A nanobody against the bacterial YfcL family protein

An asparagine sits amid leucines and an isoleucine on a helical face of the bacterial YfcL family protein, offering hydrogen bonds on a partly greasy surface. Arginines and a lysine lie nearby. The binder directed at this site is a 116-residue nanobody, numbered sequentially rather than by an antibody scheme. All structures and binding effects described here come from computation, not from experiment.

Target sequence: MTIHEFEHKLLGLIDAMVATATEDELFAGGYLRGHISLAVARAELEGKTLVRDVKSYVLRSLNEAILEGELSEQDEELVQAMWQRLQQQAEA

Starting nanobody: EVKLVESGGGLVQPGGSLRLSCAASGSISGLDEMGWYRQTPGKQRDLVADIMRSGLTLYGDSVKGRFTISRDNTKNTVYLQMNSLKPEDTAVYYCYGVDDDDTEYWGQGTQVTVSS

Folding the sequences together gives this model.
Amino acid sequence: MTIHEFEHKLLGLIDAMVATATEDELFAGGYLRGHISLAVARAELEGKTLVRDVKSYVLRSLNEAILEGELSEQDEELVQAMWQRLQQQAEA
Amino acid sequence: EVKLVESGGGLVQPGGSLRLSCAASGSISGLDEMGWYRQTPGKQRDLVADIMRSGLTLYGDSVKGRFTISRDNTKNTVYLQMNSLKPEDTAVYYCYGVDDDDTEYWGQGTQVTVSS
Repeated sequence: MTIHEFEHKLLGLIDAMVATATEDELFAGGYLRGHISLAVARAELEGKTLVRDVKSYVLRSLNEAILEGELSEQDEELVQAMWQRLQQQAEA
Repeated sequence: EVKLVESGGGLVQPGGSLRLSCAASGSISGLDEMGWYRQTPGKQRDLVADIMRSGLTLYGDSVKGRFTISRDNTKNTVYLQMNSLKPEDTAVYYCYGVDDDDTEYWGQGTQVTVSS
């Protein structure tokens, strides 16, 4: 799977949940969309081609956001849980 | 300059457990990212587990649910608890770290052997 196919699946999964999502899920999905798009752009800029490279950039981007205090502890948990679920679904 | 030193490798029976440790010395500003890769002869290094300073983790698919990564930020030390070990987990396990400037550091590797 290419990094663009991975991004497409992830964003599609986020879009598909809107009809049934809770407010928390809408927040986590929207928040992650930004980090996913940034990670793919970073991977392209640096010549990375692997899905795990995108995952690593998402992890680094989220790490910085958390250390800067962008999210409450509850929102951190929601975002992390959503990110794990999206990865599992995109690679299923 | 940062040095990474692995410990805890060895020989274990299938179904057994090992705990790997890796201590970073030198830089006290710490490593933003720490983790483990493994390699068998003739194959590429494969991600085992990764942990950020924030506590966020990423696991390789083949070890998810069996291995747990953790870190002690005050000691700049990362741990890998390996449970339910299988013969296919046999490899050299490399500790790695990444600092704030995206400089990568690698340990010398420690052998883990799971004999059937």

In the starting model, the nanobody's CDR2 loop lies across target L59, N63, I66 and L67, while binder E33 and D46 form salt bridges with target R60 and R52, respectively. Each variant is made from, and compared with, the best design so far, called the parent sequence. All changes are in the binder.

The first variant changes L to R at position 58 in CDR2, where the leucine rests against target K55. The modelled interaction gets much weaker. The arginine hydrogen-bonds to target S56 and touches L59, and contacts shift elsewhere, including loss of the bond from binder D32 to target N63. A positive charge may be unwelcome beside target K55 and R52.

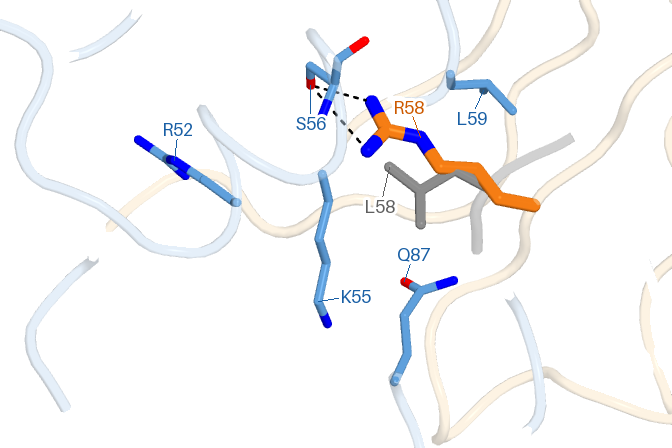
L to R at position 58 near target K55, S56 and L59, with the old side chain in gray, the new one in orange and target residues in blue. Throughout, dashed lines are the polar contacts of just the one model drawn; some don't hold up in repeat predictions, and the text doesn't count them.

Next comes S to G at position 54 in CDR2. The serine hydrogen-bonds to target N63 through both backbone and side chain, and also touches I66 and L67. This variant is strongly disfavored by the calculation, which finds no reliable placement for it. Glycine removes the side chain and adds flexibility, and either could unsettle the loop.

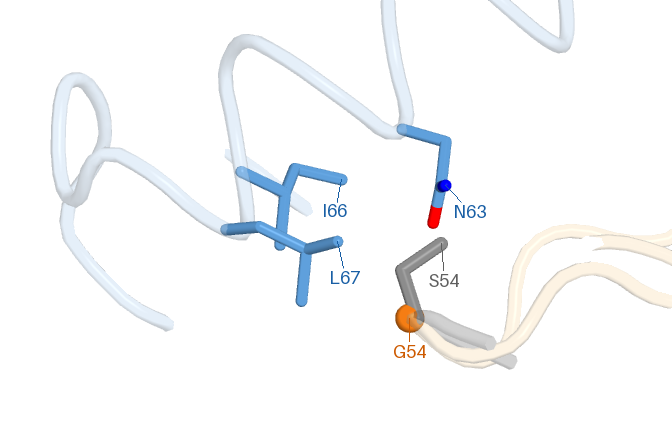
S to G at position 54, with target N63, I66 and L67.

One variant combines D to T at position 32 in CDR1 with M to Y at position 52 in CDR2. The aspartate hydrogen-bonds to target N63, and the methionine lies across L59, R60 and N63. Predicted binding is far weaker. The complex is too uncertain to read contacts from, and the loss cannot be assigned to either change.

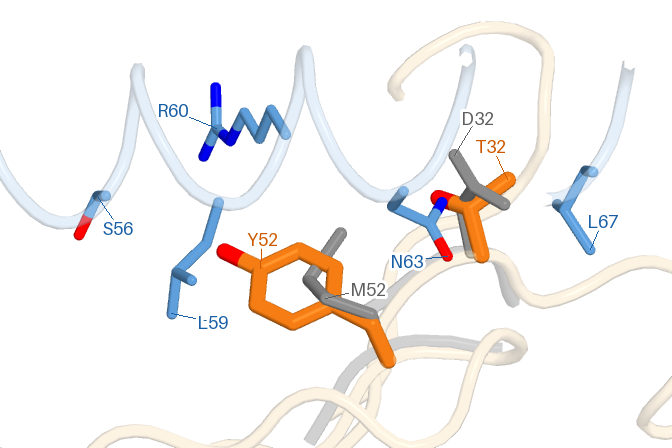
M to Y at position 52 and D to T at position 32, with target L59, R60 and N63.

In CDR3, V to R at position 98 replaces a valine that only grazes target R60. The variant is predicted to bind more tightly and becomes the parent sequence. The new arginine lies against R60 despite their like charges. Arginines can stack their flat ends, so the added contact may outweigh the repulsion.

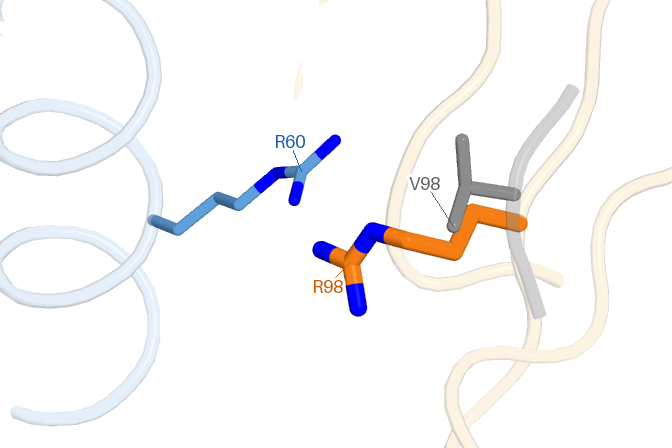
V to R at position 98, with target R60.

In this parent sequence, binder L58 touches both target K55 and S56. With L to F at position 58, the modelled interaction weakens sharply. The ring keeps the K55 contact but loses S56, which suggests that shape matters here as well as hydrophobicity.

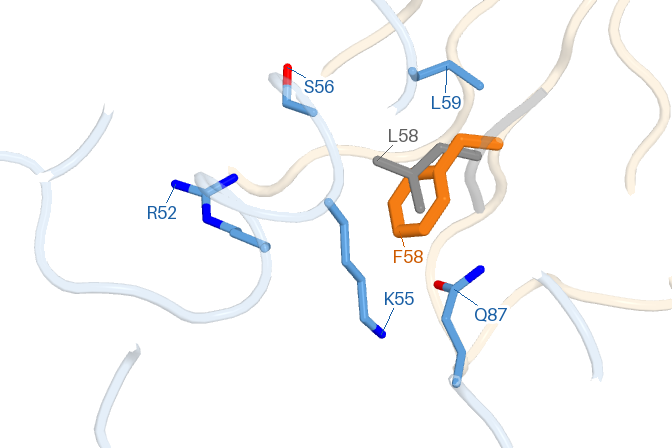
L to F at position 58, with target K55, S56 and L59.

The next variant pairs D to N at position 32 with L to E at position 58. The aspartate now only brushes target N63, while the leucine meets K55 and S56. The calculation strongly disfavors the pair. Binder N32 gains a hydrogen bond to N63, but E58 makes only glancing contact with target K55, L59, W83, Q84 and Q87. Lost leucine packing would fit the other results at position 58, although this variant does not isolate it.

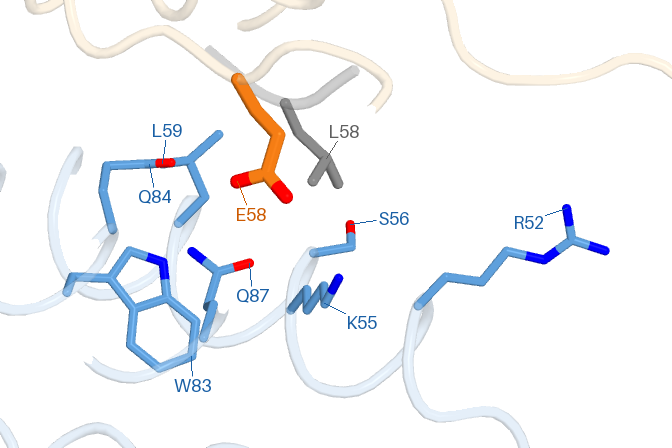
L to E at position 58, with target K55, L59, W83, Q84 and Q87.

L to F at position 56 alters a CDR2 leucine nestled among target L59, L62, N63, I66 and Q80. This variant is predicted to bind much more weakly. Phenylalanine loses N63 while keeping the other neighbors, so the broad, rigid ring probably sits less well in this hollow than a branched side chain does.

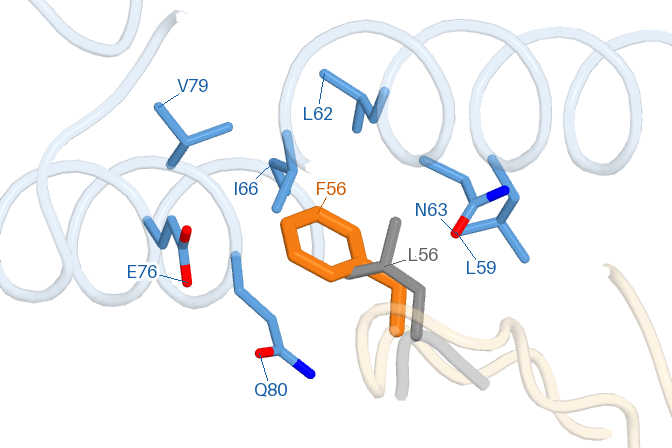
L to F at position 56, with target L59, L62, N63, I66 and Q80.

D to P at position 102 replaces a CDR3 aspartate that forms a salt bridge with target R42. The modelled interaction is essentially unchanged, and the parent sequence stays. Proline makes no lasting contact with the target, so the bridge appears to contribute little.

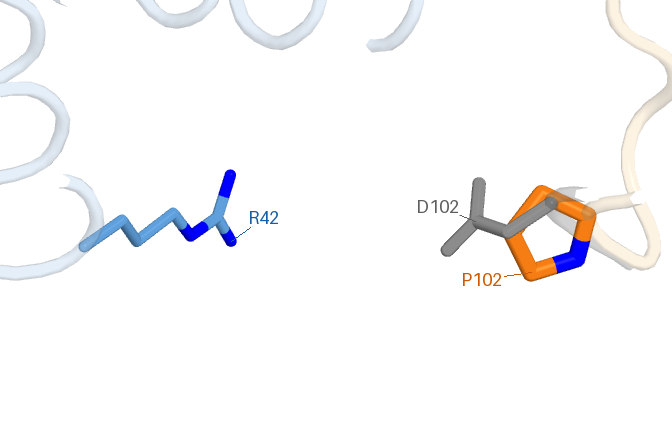
D to P at position 102, with target R42.

L to Y at position 56 again replaces the leucine that sits among target L59, L62, N63, I66 and Q80. Predicted binding falls steeply, and no dependable bound arrangement emerges. Tyrosine has the bulk of phenylalanine plus a hydroxyl, which plausibly suits this largely nonpolar hollow poorly.

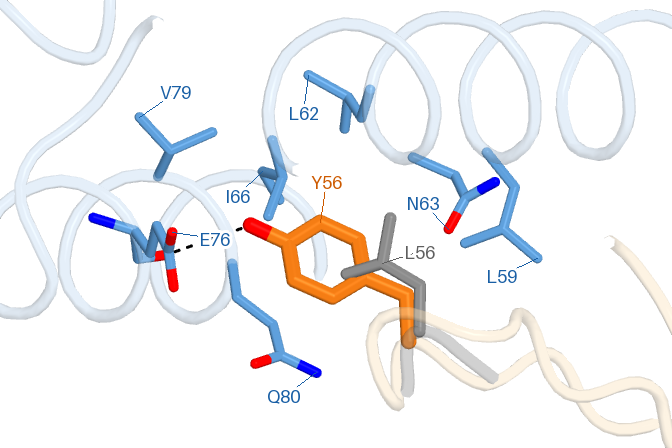
L to Y at position 56, with target L59, L62, I66 and Q80.

M to Y at position 52 is then combined with L to F at position 56. The methionine covers target L59, R60 and N63, beside the leucine in its hollow. The modelled interaction gets far weaker. Binder Y52 keeps the methionine's partners, while F56 again loses N63. Since F56 is very costly alone, this says little about the tyrosine.

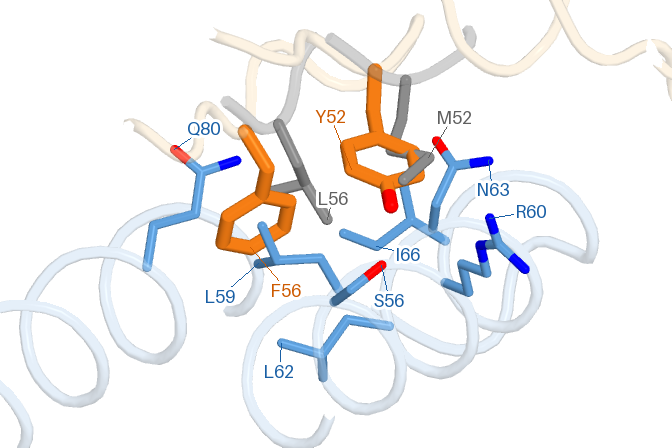
L to F at position 56 and M to Y at position 52, with target L59, R60, L62, N63 and I66.

Another variant carries T to A at position 57 in CDR2 and Y to M at position 96 at the base of CDR3. The threonine lightly touches target L59, and the tyrosine lightly touches R60. The pair is disfavored by the calculation. Alanine still grazes L59, and methionine has no persistent target contact. Such small differences do not explain the loss.

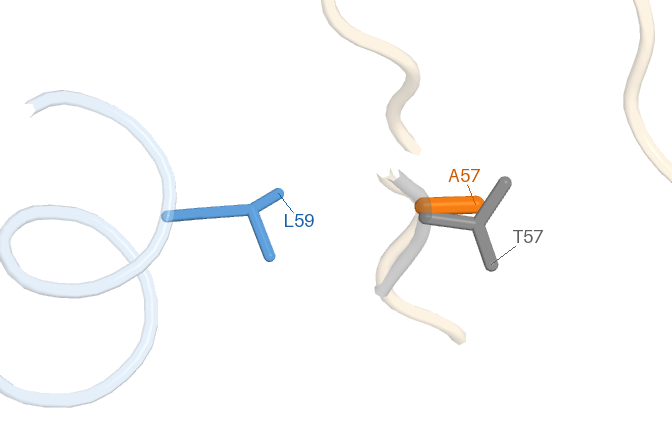
T to A at position 57, with target L59.

D to G at position 102 replaces the aspartate paired with target R42 once more. Predicted binding stays about level, and the change is not kept. Glycine has no stable contact with the target. With a rigid and a flexible replacement both tolerated, this salt bridge looks dispensable.

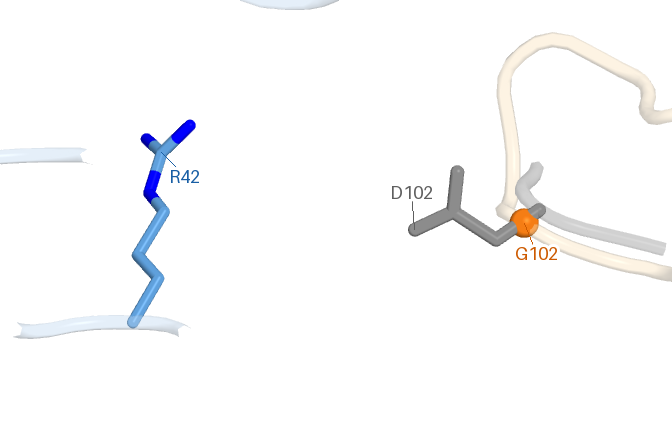
D to G at position 102, with target R42.

L to Y at position 56 returns alongside Y to F at position 96, replacing the leucine in the hollow by target L62 and I66 and the tyrosine at the edge of R60. The variant is predicted to bind far more weakly and cannot be placed with confidence. Y56 alone behaves the same way, so the effect of F96 remains unknown.

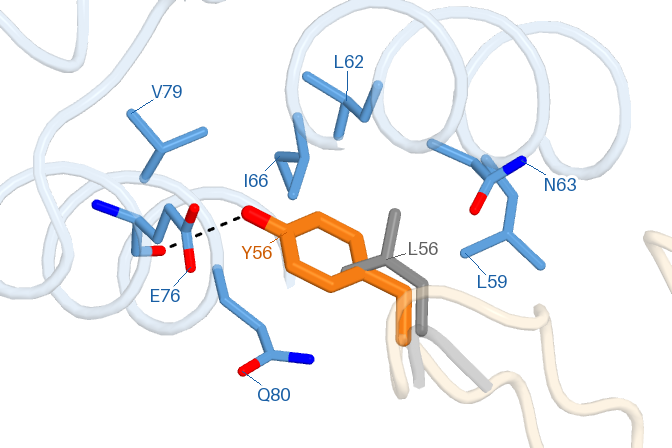
L to Y at position 56, with target L59, L62, N63 and I66.

D to G at position 32 removes a side chain from a residue in only marginal contact with target N63. The modelled interaction gets weaker. Glycine grazes N63 too, so the contacts offer no explanation; a looser CDR1 loop is one possibility.

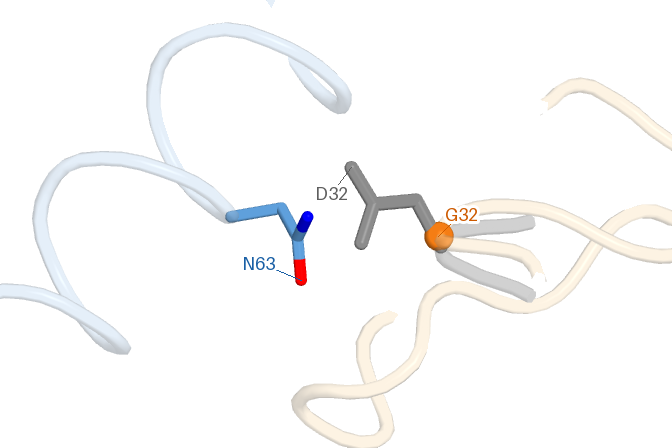
D to G at position 32, with target N63.

D to P at position 32 comes together with R to G at position 98. The aspartate skims target N63, and the arginine lies along R60. This combination is heavily disfavored, and the model settles on no trustworthy complex. Removing the helpful arginine may contribute, as may a proline constraining CDR1, but the two cannot be separated.

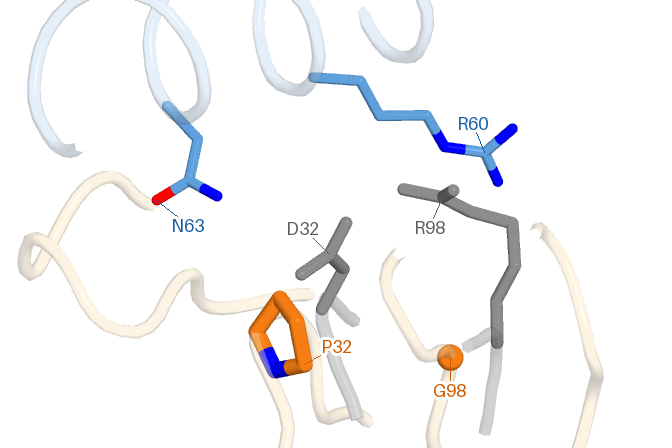
R to G at position 98 and D to P at position 32, with target R60 and N63.

S to Y at position 54 replaces the serine that hydrogen-bonds to target N63 and touches I66 and L67. Binding is predicted to be much weaker. Tyrosine still meets I66 and L67 but loses N63, and neighboring binder R53 loses its contact with L67. The large ring probably pushes the loop away from the helix.

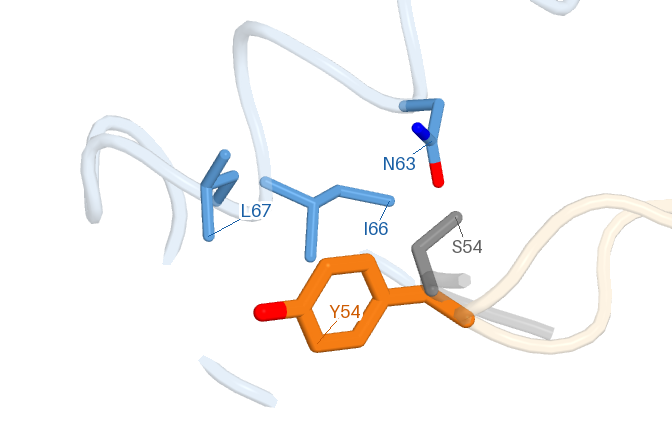
S to Y at position 54, with target N63, I66 and L67.

S to A at position 54 is paired with T to V at position 103 in CDR3. The serine bonds to target N63 beside I66 and L67, whereas the threonine has no regular target contact. The modelled interaction gets stronger, and both changes enter the parent sequence. Alanine keeps the backbone hydrogen bond and nestles against N63 and I66, giving up the side-chain bond and the L67 contact. V103 makes no lasting contact either. Given the glycine and tyrosine results, position 54 seems to need a small side chain, though neither change can be credited alone.

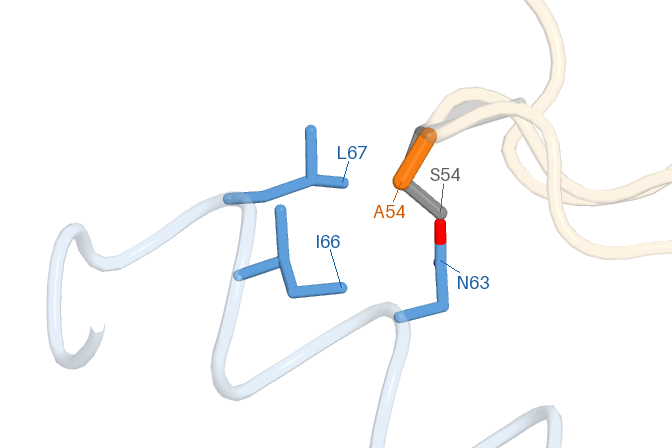
S to A at position 54, with target N63, I66 and L67.

M to Y at position 52 is joined by R to N at position 53, both in CDR2. The methionine spans target L59, R60 and N63, and the arginine lies against L67 with a backbone hydrogen bond to N63. The variant is predicted to bind more weakly. Binder Y52 keeps those partners and adds a hydrogen bond to the backbone of target S56, while N53 bonds to N63 but no longer touches L67. That lost packing may outweigh the new bonds, though either change could be responsible.

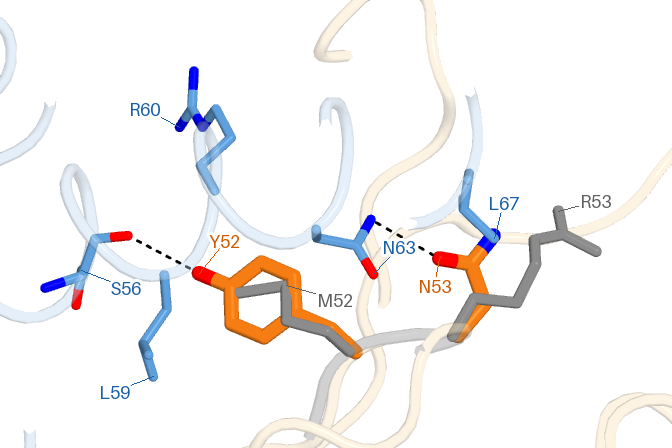
M to Y at position 52 and R to N at position 53, with target S56, L59, R60, N63 and L67.

The best design overall carries S to A at position 54, V to R at position 98 and T to V at position 103. The calculation favors it by a wide margin over the start and models its interface with confidence.

Final nanobody: EVKLVESGGGLVQPGGSLRLSCAASGSISGLDEMGWYRQTPGKQRDLVADIMRAGLTLYGDSVKGRFTISRDNTKNTVYLQMNSLKPEDTAVYYCYGRDDDDVEYWGQGTQVTVSS

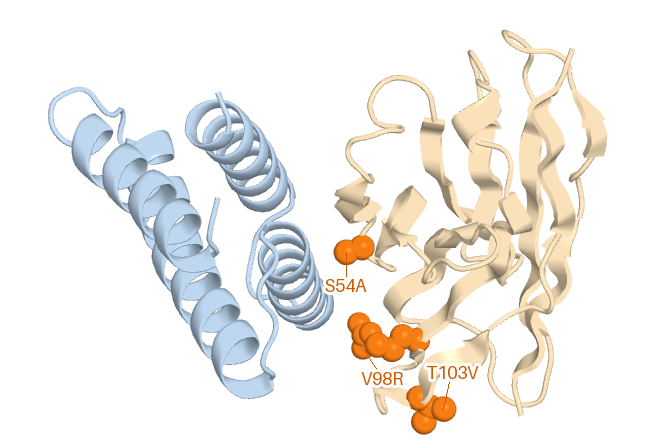
The whole final complex, with the target in pale blue, the binder in pale orange and side chains that differ from the start as orange spheres.

For this target, the predictions favor a CDR2 loop fitted closely around target N63, with backbone hydrogen bonds from binder positions 53 and 54. Position 54 suits a small side chain such as alanine. Leucine is preferred at position 56, in the hollow by target L59, L62 and I66, and at position 58, against K55 and S56. Binder M52 and R53 cover target L59, R60 and L67, although neither is tested alone. Arginine is favored over valine at position 98, beside target R60, and binder E33 and D46 keep their salt bridges to R60 and R52 without being varied. Position 102 tolerates losing its charge.

The predictions argue against aromatic rings at binder positions 54, 56 and 58, glycine at 32 or 54, and a charged side chain at 58. Throughout, they appear to reward a snug fit over additional hydrogen bonds.